The target is an S24 family peptidase from Bacteroidales, possibly just one domain of it.

Target sequence: MLKADATKSNTRLIGEAYSASQRDADVSLVDFIPVSAHASFIEDYPCAAEFDQLPVILKSEEKADIESLKIFEVEGDSMIPTIQPGAMVLTKLIPECRWHYAEGVVVAAYDDFVVLKRVIRNELLTSNRIILGSDNERYGEMTVAAADLRAMFKAKRILSQDIY

Starting minibinder sequence: MSEEERRDLVRDYREILAIFEDFEERLAEKIERLEAGSEQAIAEIDEDIPVFFLQLRNKRIWIAKQRPKRAARRAAAQ

Predicted structure:
């Protein structure tokens, strides 16, 4: 319901840590879709499913529309070396009316799959399709018809990635 | 018609409705910007219109594809 950090102090003194108000302003809760939830995410889309949330530090402009943000756990190795399997990637919903501007790395919900890919060519306005590729050279390009797309999220940054 | 089938159809038609609602909201906002003197709003409106028709076309195709898939899944579950 309400995120209630309002009780924290706004005081700051020389030699003390930052005020509680400063900490509260930086922490936001964002839905987390682990690999195990990818199938249910597609099945329920666009309806809100109940997902766990992760606390994250967001830029000021990102806080204006937290509901459009999702954190996806990455499955598979198609985006190596850019993004490793198991990484947690902050993404932002691309509204369907703006899909023809999609570029860079995206999470695409397509048919029954959630995939992390790079937009190679965006032909949604001209040929009703988008060409997606993988940074891992072992994978080829895929062509996705606009009618098969359920959602696209622009990947913004890696929040967490294990070092082995 | 089963209760599950009815819920799926309602969800599908609500997705169509959302396309209209989103377009109307966006168009109204851009008309206000045009009234306030934004010339950029003209180009945005002119782009929004063909995009809206593509969204509707694609949603119709997607819905048509789901009906036989859902029917086959229901039959297999029996």

Every structure and binding effect described here was computed, and none should be taken as an experimental result.

Round 1 made the mutation S38D in a loop of the binder, and it was predicted to be harmless, though no help either. Neither the serine nor the aspartate kept up any contact with the target, so the added negative charge had no partner there. The starting design remained the incumbent.

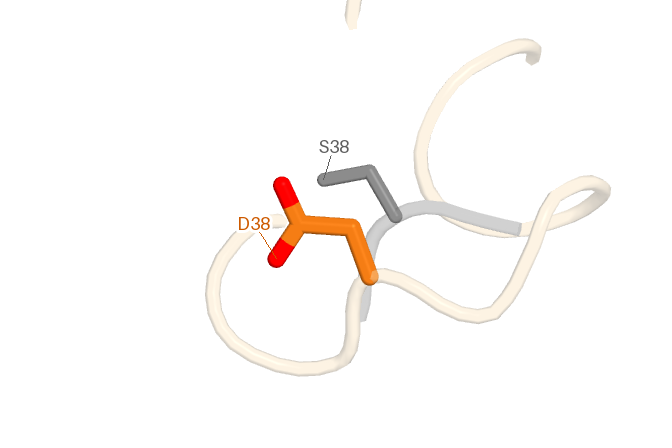
S38D, with no target residue near enough to draw; in the close-ups the old side chain is gray, the new one orange and target residues blue. Each close-up shows one of several predicted models, with close polar atoms joined by dashes; some don't hold up in repeat predictions, and the text doesn't count them.

Round 2 tried L54F in the binder's second helix, and this was predicted to improve binding. The leucine had rested against the target's L125 alone. The phenylalanine kept that contact and also reached W99, L124 and A146, suggesting that the broad, nonpolar ring filled a hydrophobic patch that leucine had only partly covered.

Nearby binder residues adjusted too. V51 came against the target's L125, N58 gained a hydrogen bond to the backbone of A147, and W62 settled against A147, while E47 lost its packing against H100. The design with F54 became the incumbent.

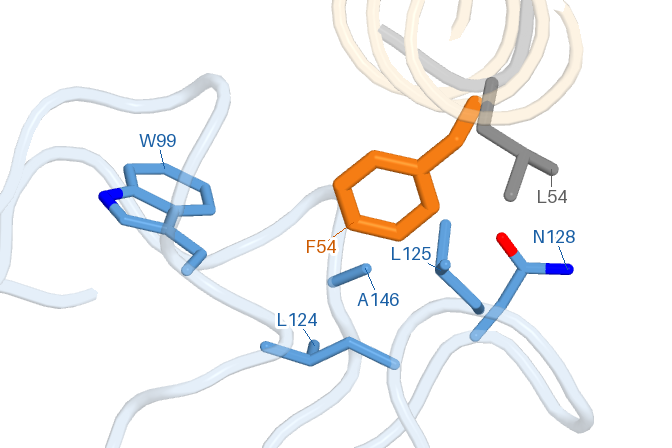
L54F with the target's W99, L124, L125, N128 and A146.

In round 3, E47Y, earlier in the same helix, was inferior by the score. The glutamate had formed hydrogen bonds to the target's H100 and Y101 and lain against Y101. The tyrosine touched more of the target, namely H100, Y101 and L125, and the binder's V51 picked up a contact with H100, but only the hydrogen bond to H100 survived. A carboxylate able to engage both polar side chains seems to have been worth more than the extra packing, and E47 stayed.

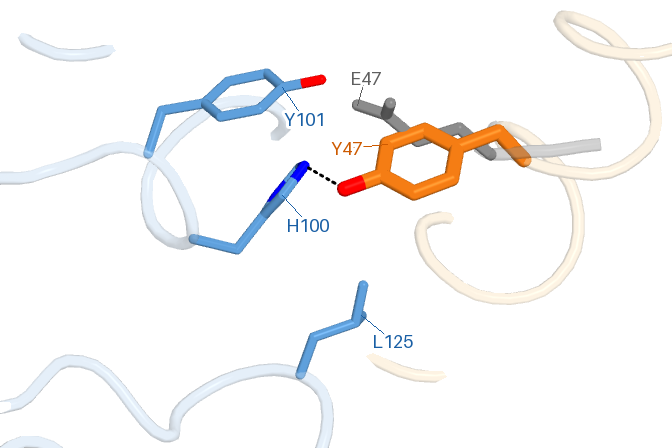
E47Y with the target's H100, Y101 and L125.

W62E, the mutation in round 4, was predicted to destabilize the complex severely. The tryptophan, farther along the second helix, had lain against the target's A147 and R150. With glutamate there, the binder could not be placed reliably, so there were no new contacts to interpret. An acid beside an arginine might look attractive, but it probably could not replace a large ring that covered both a small nonpolar residue and the arginine's side chain. W62 was kept.

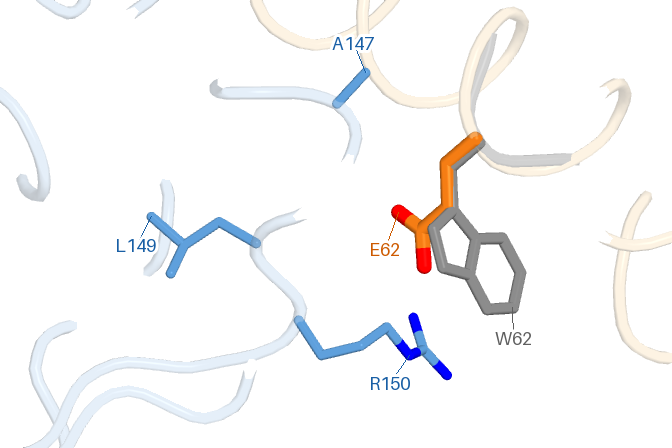
W62E laid onto the incumbent's pose, with the target's A147, L149 and R150.

Round 5 repeated S38D, now in the design carrying F54, and again predicted binding was essentially unchanged. The loop position stayed clear of the target with either side chain, and the serine was retained.

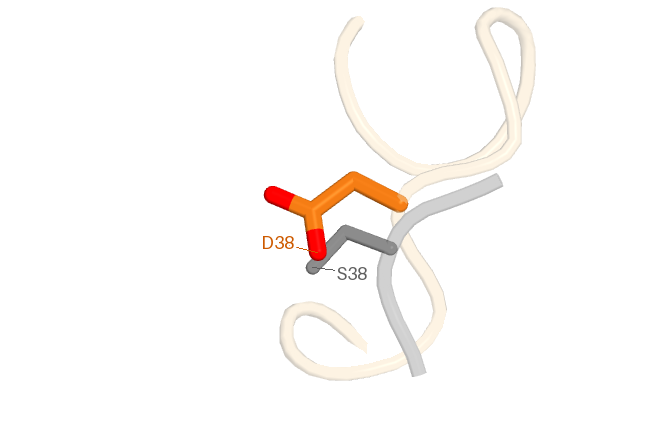
S38D, with no target residue close enough to be shown.

Round 6 introduced V51Y in the second helix, a change predicted to be very harmful. The valine had sat against the target's C97 and L125, one helical turn from the binder's F54. The tyrosine variant had no dependable binding position. A plausible reading is that a space suited to a short, branched side chain could not take a long aromatic one, and the incumbent kept its valine.

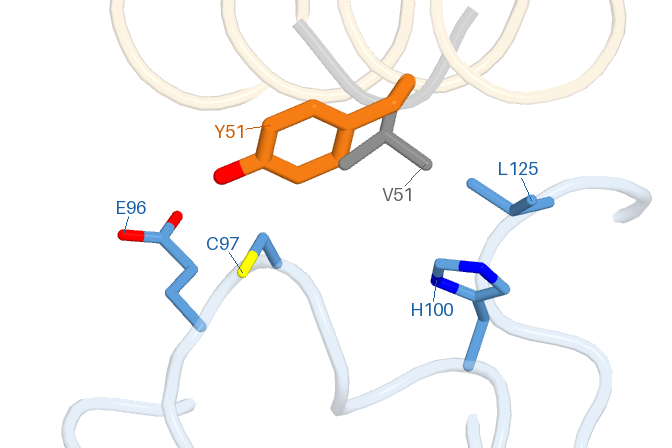
V51Y with the target's E96, C97, H100 and L125.

In round 7, E15Y in the binder's first helix was predicted to be neutral. The glutamate's salt bridge with the target's R150 gave way to a tyrosine resting on P46, in a target loop. Aromatic rings often pack well against proline, so the new contact may have made up for the old, or neither may have contributed much. E15 remained in place.

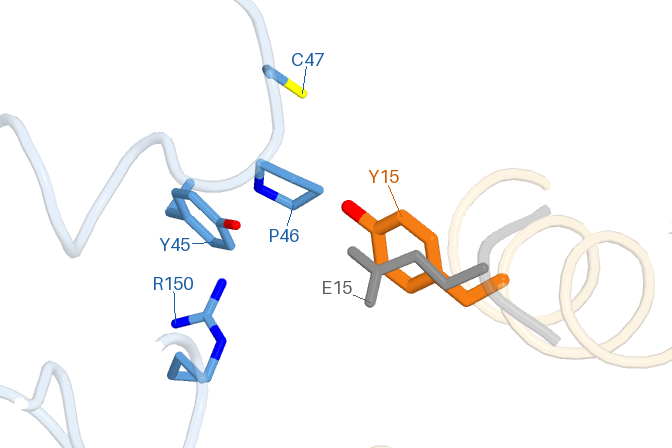
E15Y with the target's Y45, P46, C47 and R150.

Round 8 brought A43E, near the start of the second helix, and it was neither superior nor inferior by the score. This binder position had no lasting contact with the target as alanine, and the longer, charged glutamate found none either. The mutation was not carried forward.

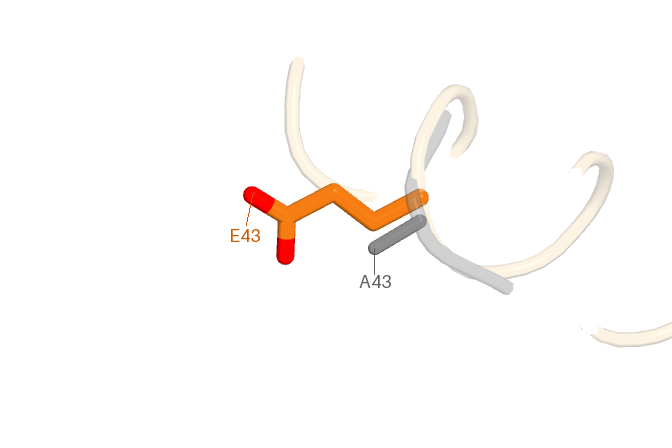
A43E, with no target residue within drawing range.

Round 9 tested V51L, which was predicted to impair binding. Valine had touched the target's C97 and L125, whereas leucine touched C97 and H100. The binder's E47 also stopped packing against Y101. Both valine and leucine are nonpolar, so the likely problem was shape: even one additional carbon appeared to shift the fit away from L125 and disturb a neighbor. The incumbent stood.

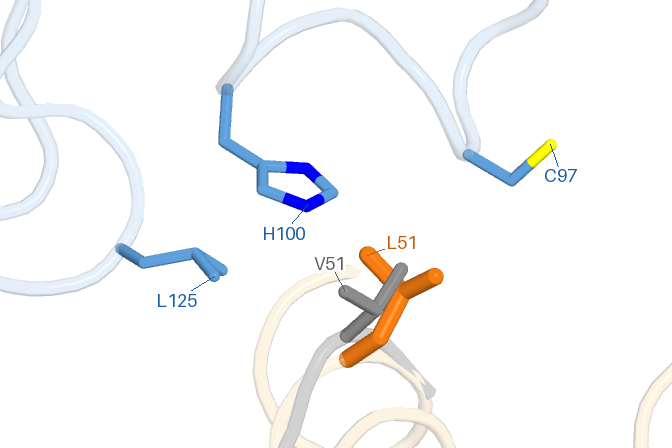
V51L with the target's C97, H100 and L125.

In round 10, F54Y was predicted to be strongly harmful. The tyrosine still met the target's L124, L125 and A146 but lost the contact that phenylalanine had made with W99. The binder's N58 also lost its hydrogen bond to the backbone of A147, and W62 came away from that same residue. A new contact between the binder's R11 and the target's C47 did not make up the difference.

Tyrosine differs from phenylalanine only by a hydroxyl group. That group may have been too polar or too bulky for the hydrophobic patch, shifting the helix enough to undo several of the gains that had arrived with L54F. Phenylalanine was retained.

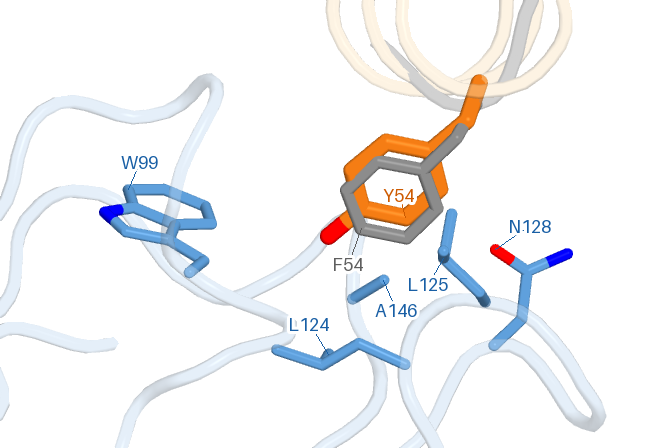
F54Y with the target's W99, L124, L125, N128 and A146.

V51M, in round 11, was predicted to destabilize the complex. Like leucine, methionine kept the contact with the target's C97 but exchanged L125 for H100, and this time the binder's W62 lost its contact with A147. Flexibility evidently did not compensate for length, which again pointed to limited room at position 51. The valine stayed.

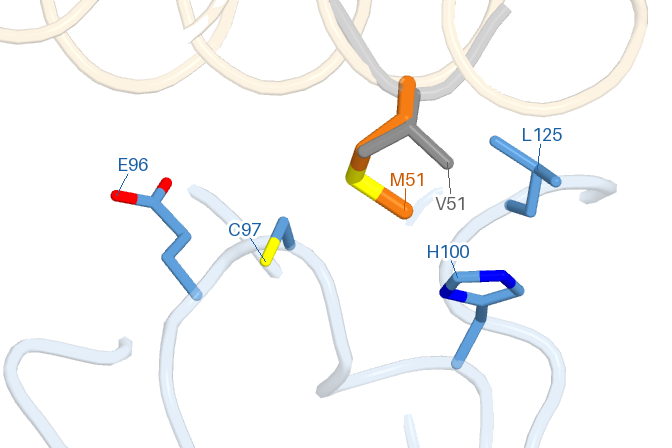
V51M with the target's E96, C97, H100 and L125.

Round 12 made P50Q in the second helix, and it was predicted to be helpful. Proline and glutamine both only grazed the target's L125, and the one gain elsewhere was that the binder's E47 packed against H100 again. The contacts therefore explained little. Proline lacks the backbone NH needed for a helical hydrogen bond, so replacing it may have let this stretch of helix sit more comfortably against the target. The design with both F54 and Q50 took over as the incumbent.

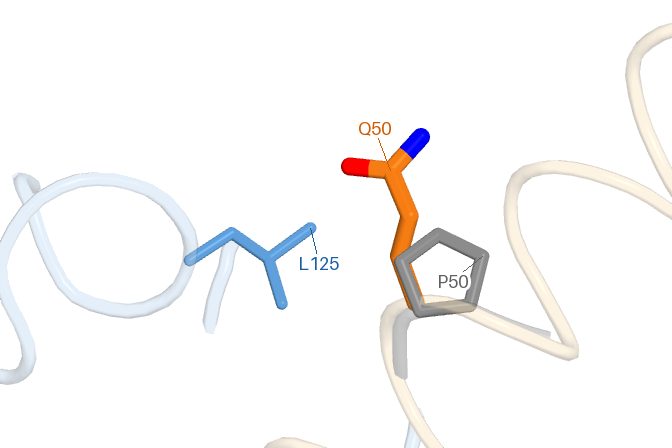
P50Q with the target's L125.

Round 13 tried K59R, also in the second helix, with no appreciable effect on predicted binding. The lysine had been close to the target's R150, which carries the same positive charge. Arginine added a salt bridge to the target's E96 but remained near R150. The new pairing may have been too exposed to water to count for much, and any repulsion was left unresolved. The incumbent kept K59.

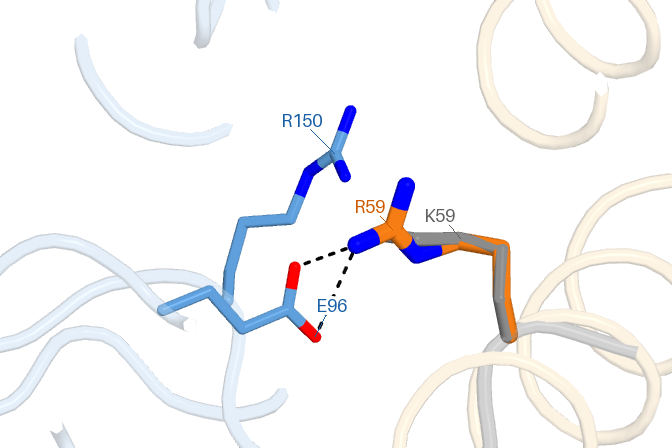
K59R with the target's E96 and R150.

In round 14, V51W was far inferior by the score. The tryptophan reached the target's C97, W99 and H100, but gave up valine's contact with L125. Meanwhile the binder's F54 lost W99, and its R57 lost a contact with N128. The large ring seems to have taken W99 at the phenylalanine's expense. As with tyrosine, leucine and methionine, extra bulk here apparently cost more than it supplied, so V51 was kept.

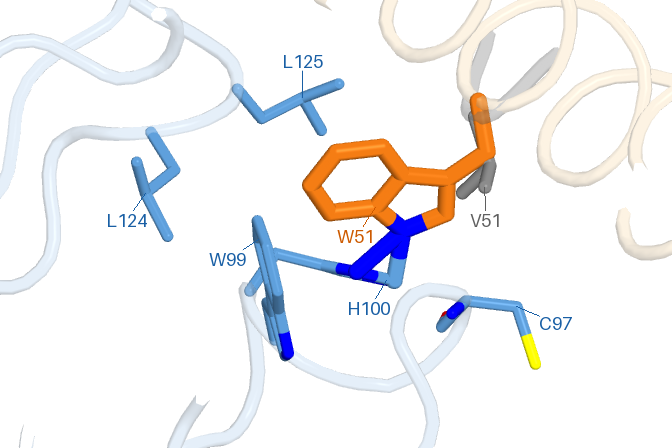
V51W with the target's C97, W99, H100, L124 and L125.

Round 15 made D22S in the first helix, which was predicted to be harmless but of no benefit. The aspartate had only brushed the target's C97, and the serine made no persistent contact. Such a marginal touch appeared to be dispensable, and the incumbent went on unchanged.

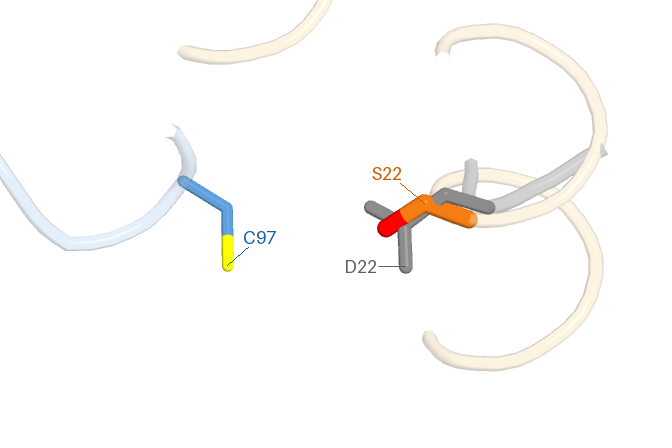
D22S with the target's C97.

K69N, tested in round 16, was predicted to impair binding. The lysine, toward the far end of the second helix, had formed a salt bridge with D112 in a target loop. The shorter, uncharged asparagine held no contact with the target, and at the other end of the interface the binder's E47 lost its hydrogen bond to H100. The charge pair may have helped hold the whole helix in position. K69 was retained.

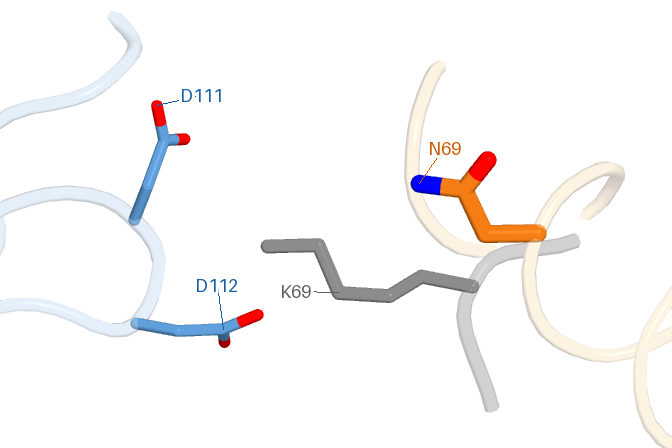
K69N with the target's D111 and D112.

In round 17, N58D was predicted to destabilize the complex greatly. The asparagine, in the middle of the second helix, had made hydrogen bonds to the target's N128 and the backbone of A147 while nestling against A146 and A147. The aspartate variant yielded no trustworthy arrangement of the complex. Although almost the same size, aspartate cannot donate hydrogen bonds as an amide does, and it probably placed a charge where the snug surroundings could not satisfy it. The mutation was dropped.

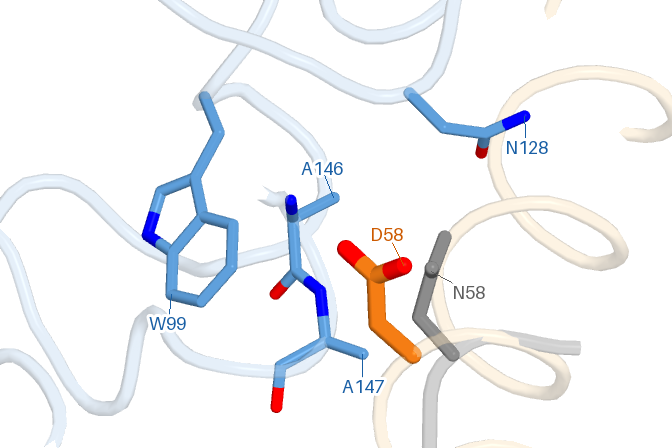
N58D laid onto the incumbent's pose, with the target's W99, N128, A146 and A147.

The best design overall was the one from round 12, carrying L54F and P50Q. It was far superior to the start by the score, and its interface was predicted with confidence.

Final minibinder sequence: MSEEERRDLVRDYREILAIFEDFEERLAEKIERLEAGSEQAIAEIDEDIQVFFFQLRNKRIWIAKQRPKRAARRAAAQ

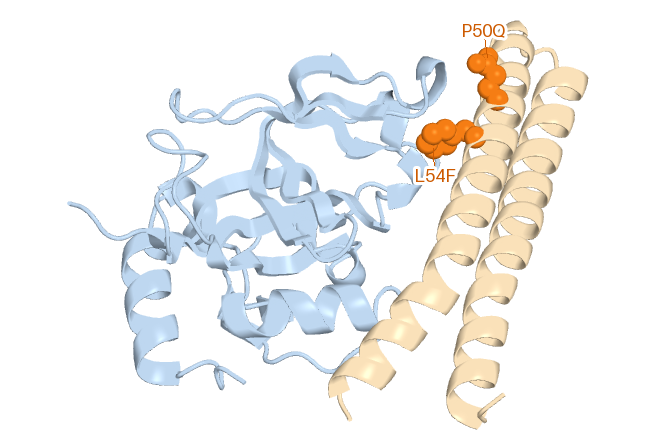
The final complex, with the target in pale blue, the binder in pale orange and the side chains that differ from the start as orange spheres.

For this target, the predictions favored an interface carried mainly by the binder's second helix. At its center, they called for phenylalanine at 54 against the target's W99, L124, L125 and A146, with a compact valine at 51 against C97 and L125. Asparagine at 58 supplied hydrogen bonds to N128 and the A147 backbone, and tryptophan at 62 covered A147 and R150. On the flanks, they favored glutamate at 47 for the target's H100 and Y101, lysine at 69 for D112, and glutamine over proline at 50. The binder's K65 and R73 also paired with the target's D148 and D112, though neither was tested.

The substitutions tried at binder positions 15, 22, 38, 43 and 59 made little predicted difference. The changes to avoid, by these predictions, were a side chain larger than valine at 51, a hydroxyl on the ring at 54, an acid at 58 or 62, tyrosine in place of the glutamate at 47, and loss of the long, positive side chain at 69.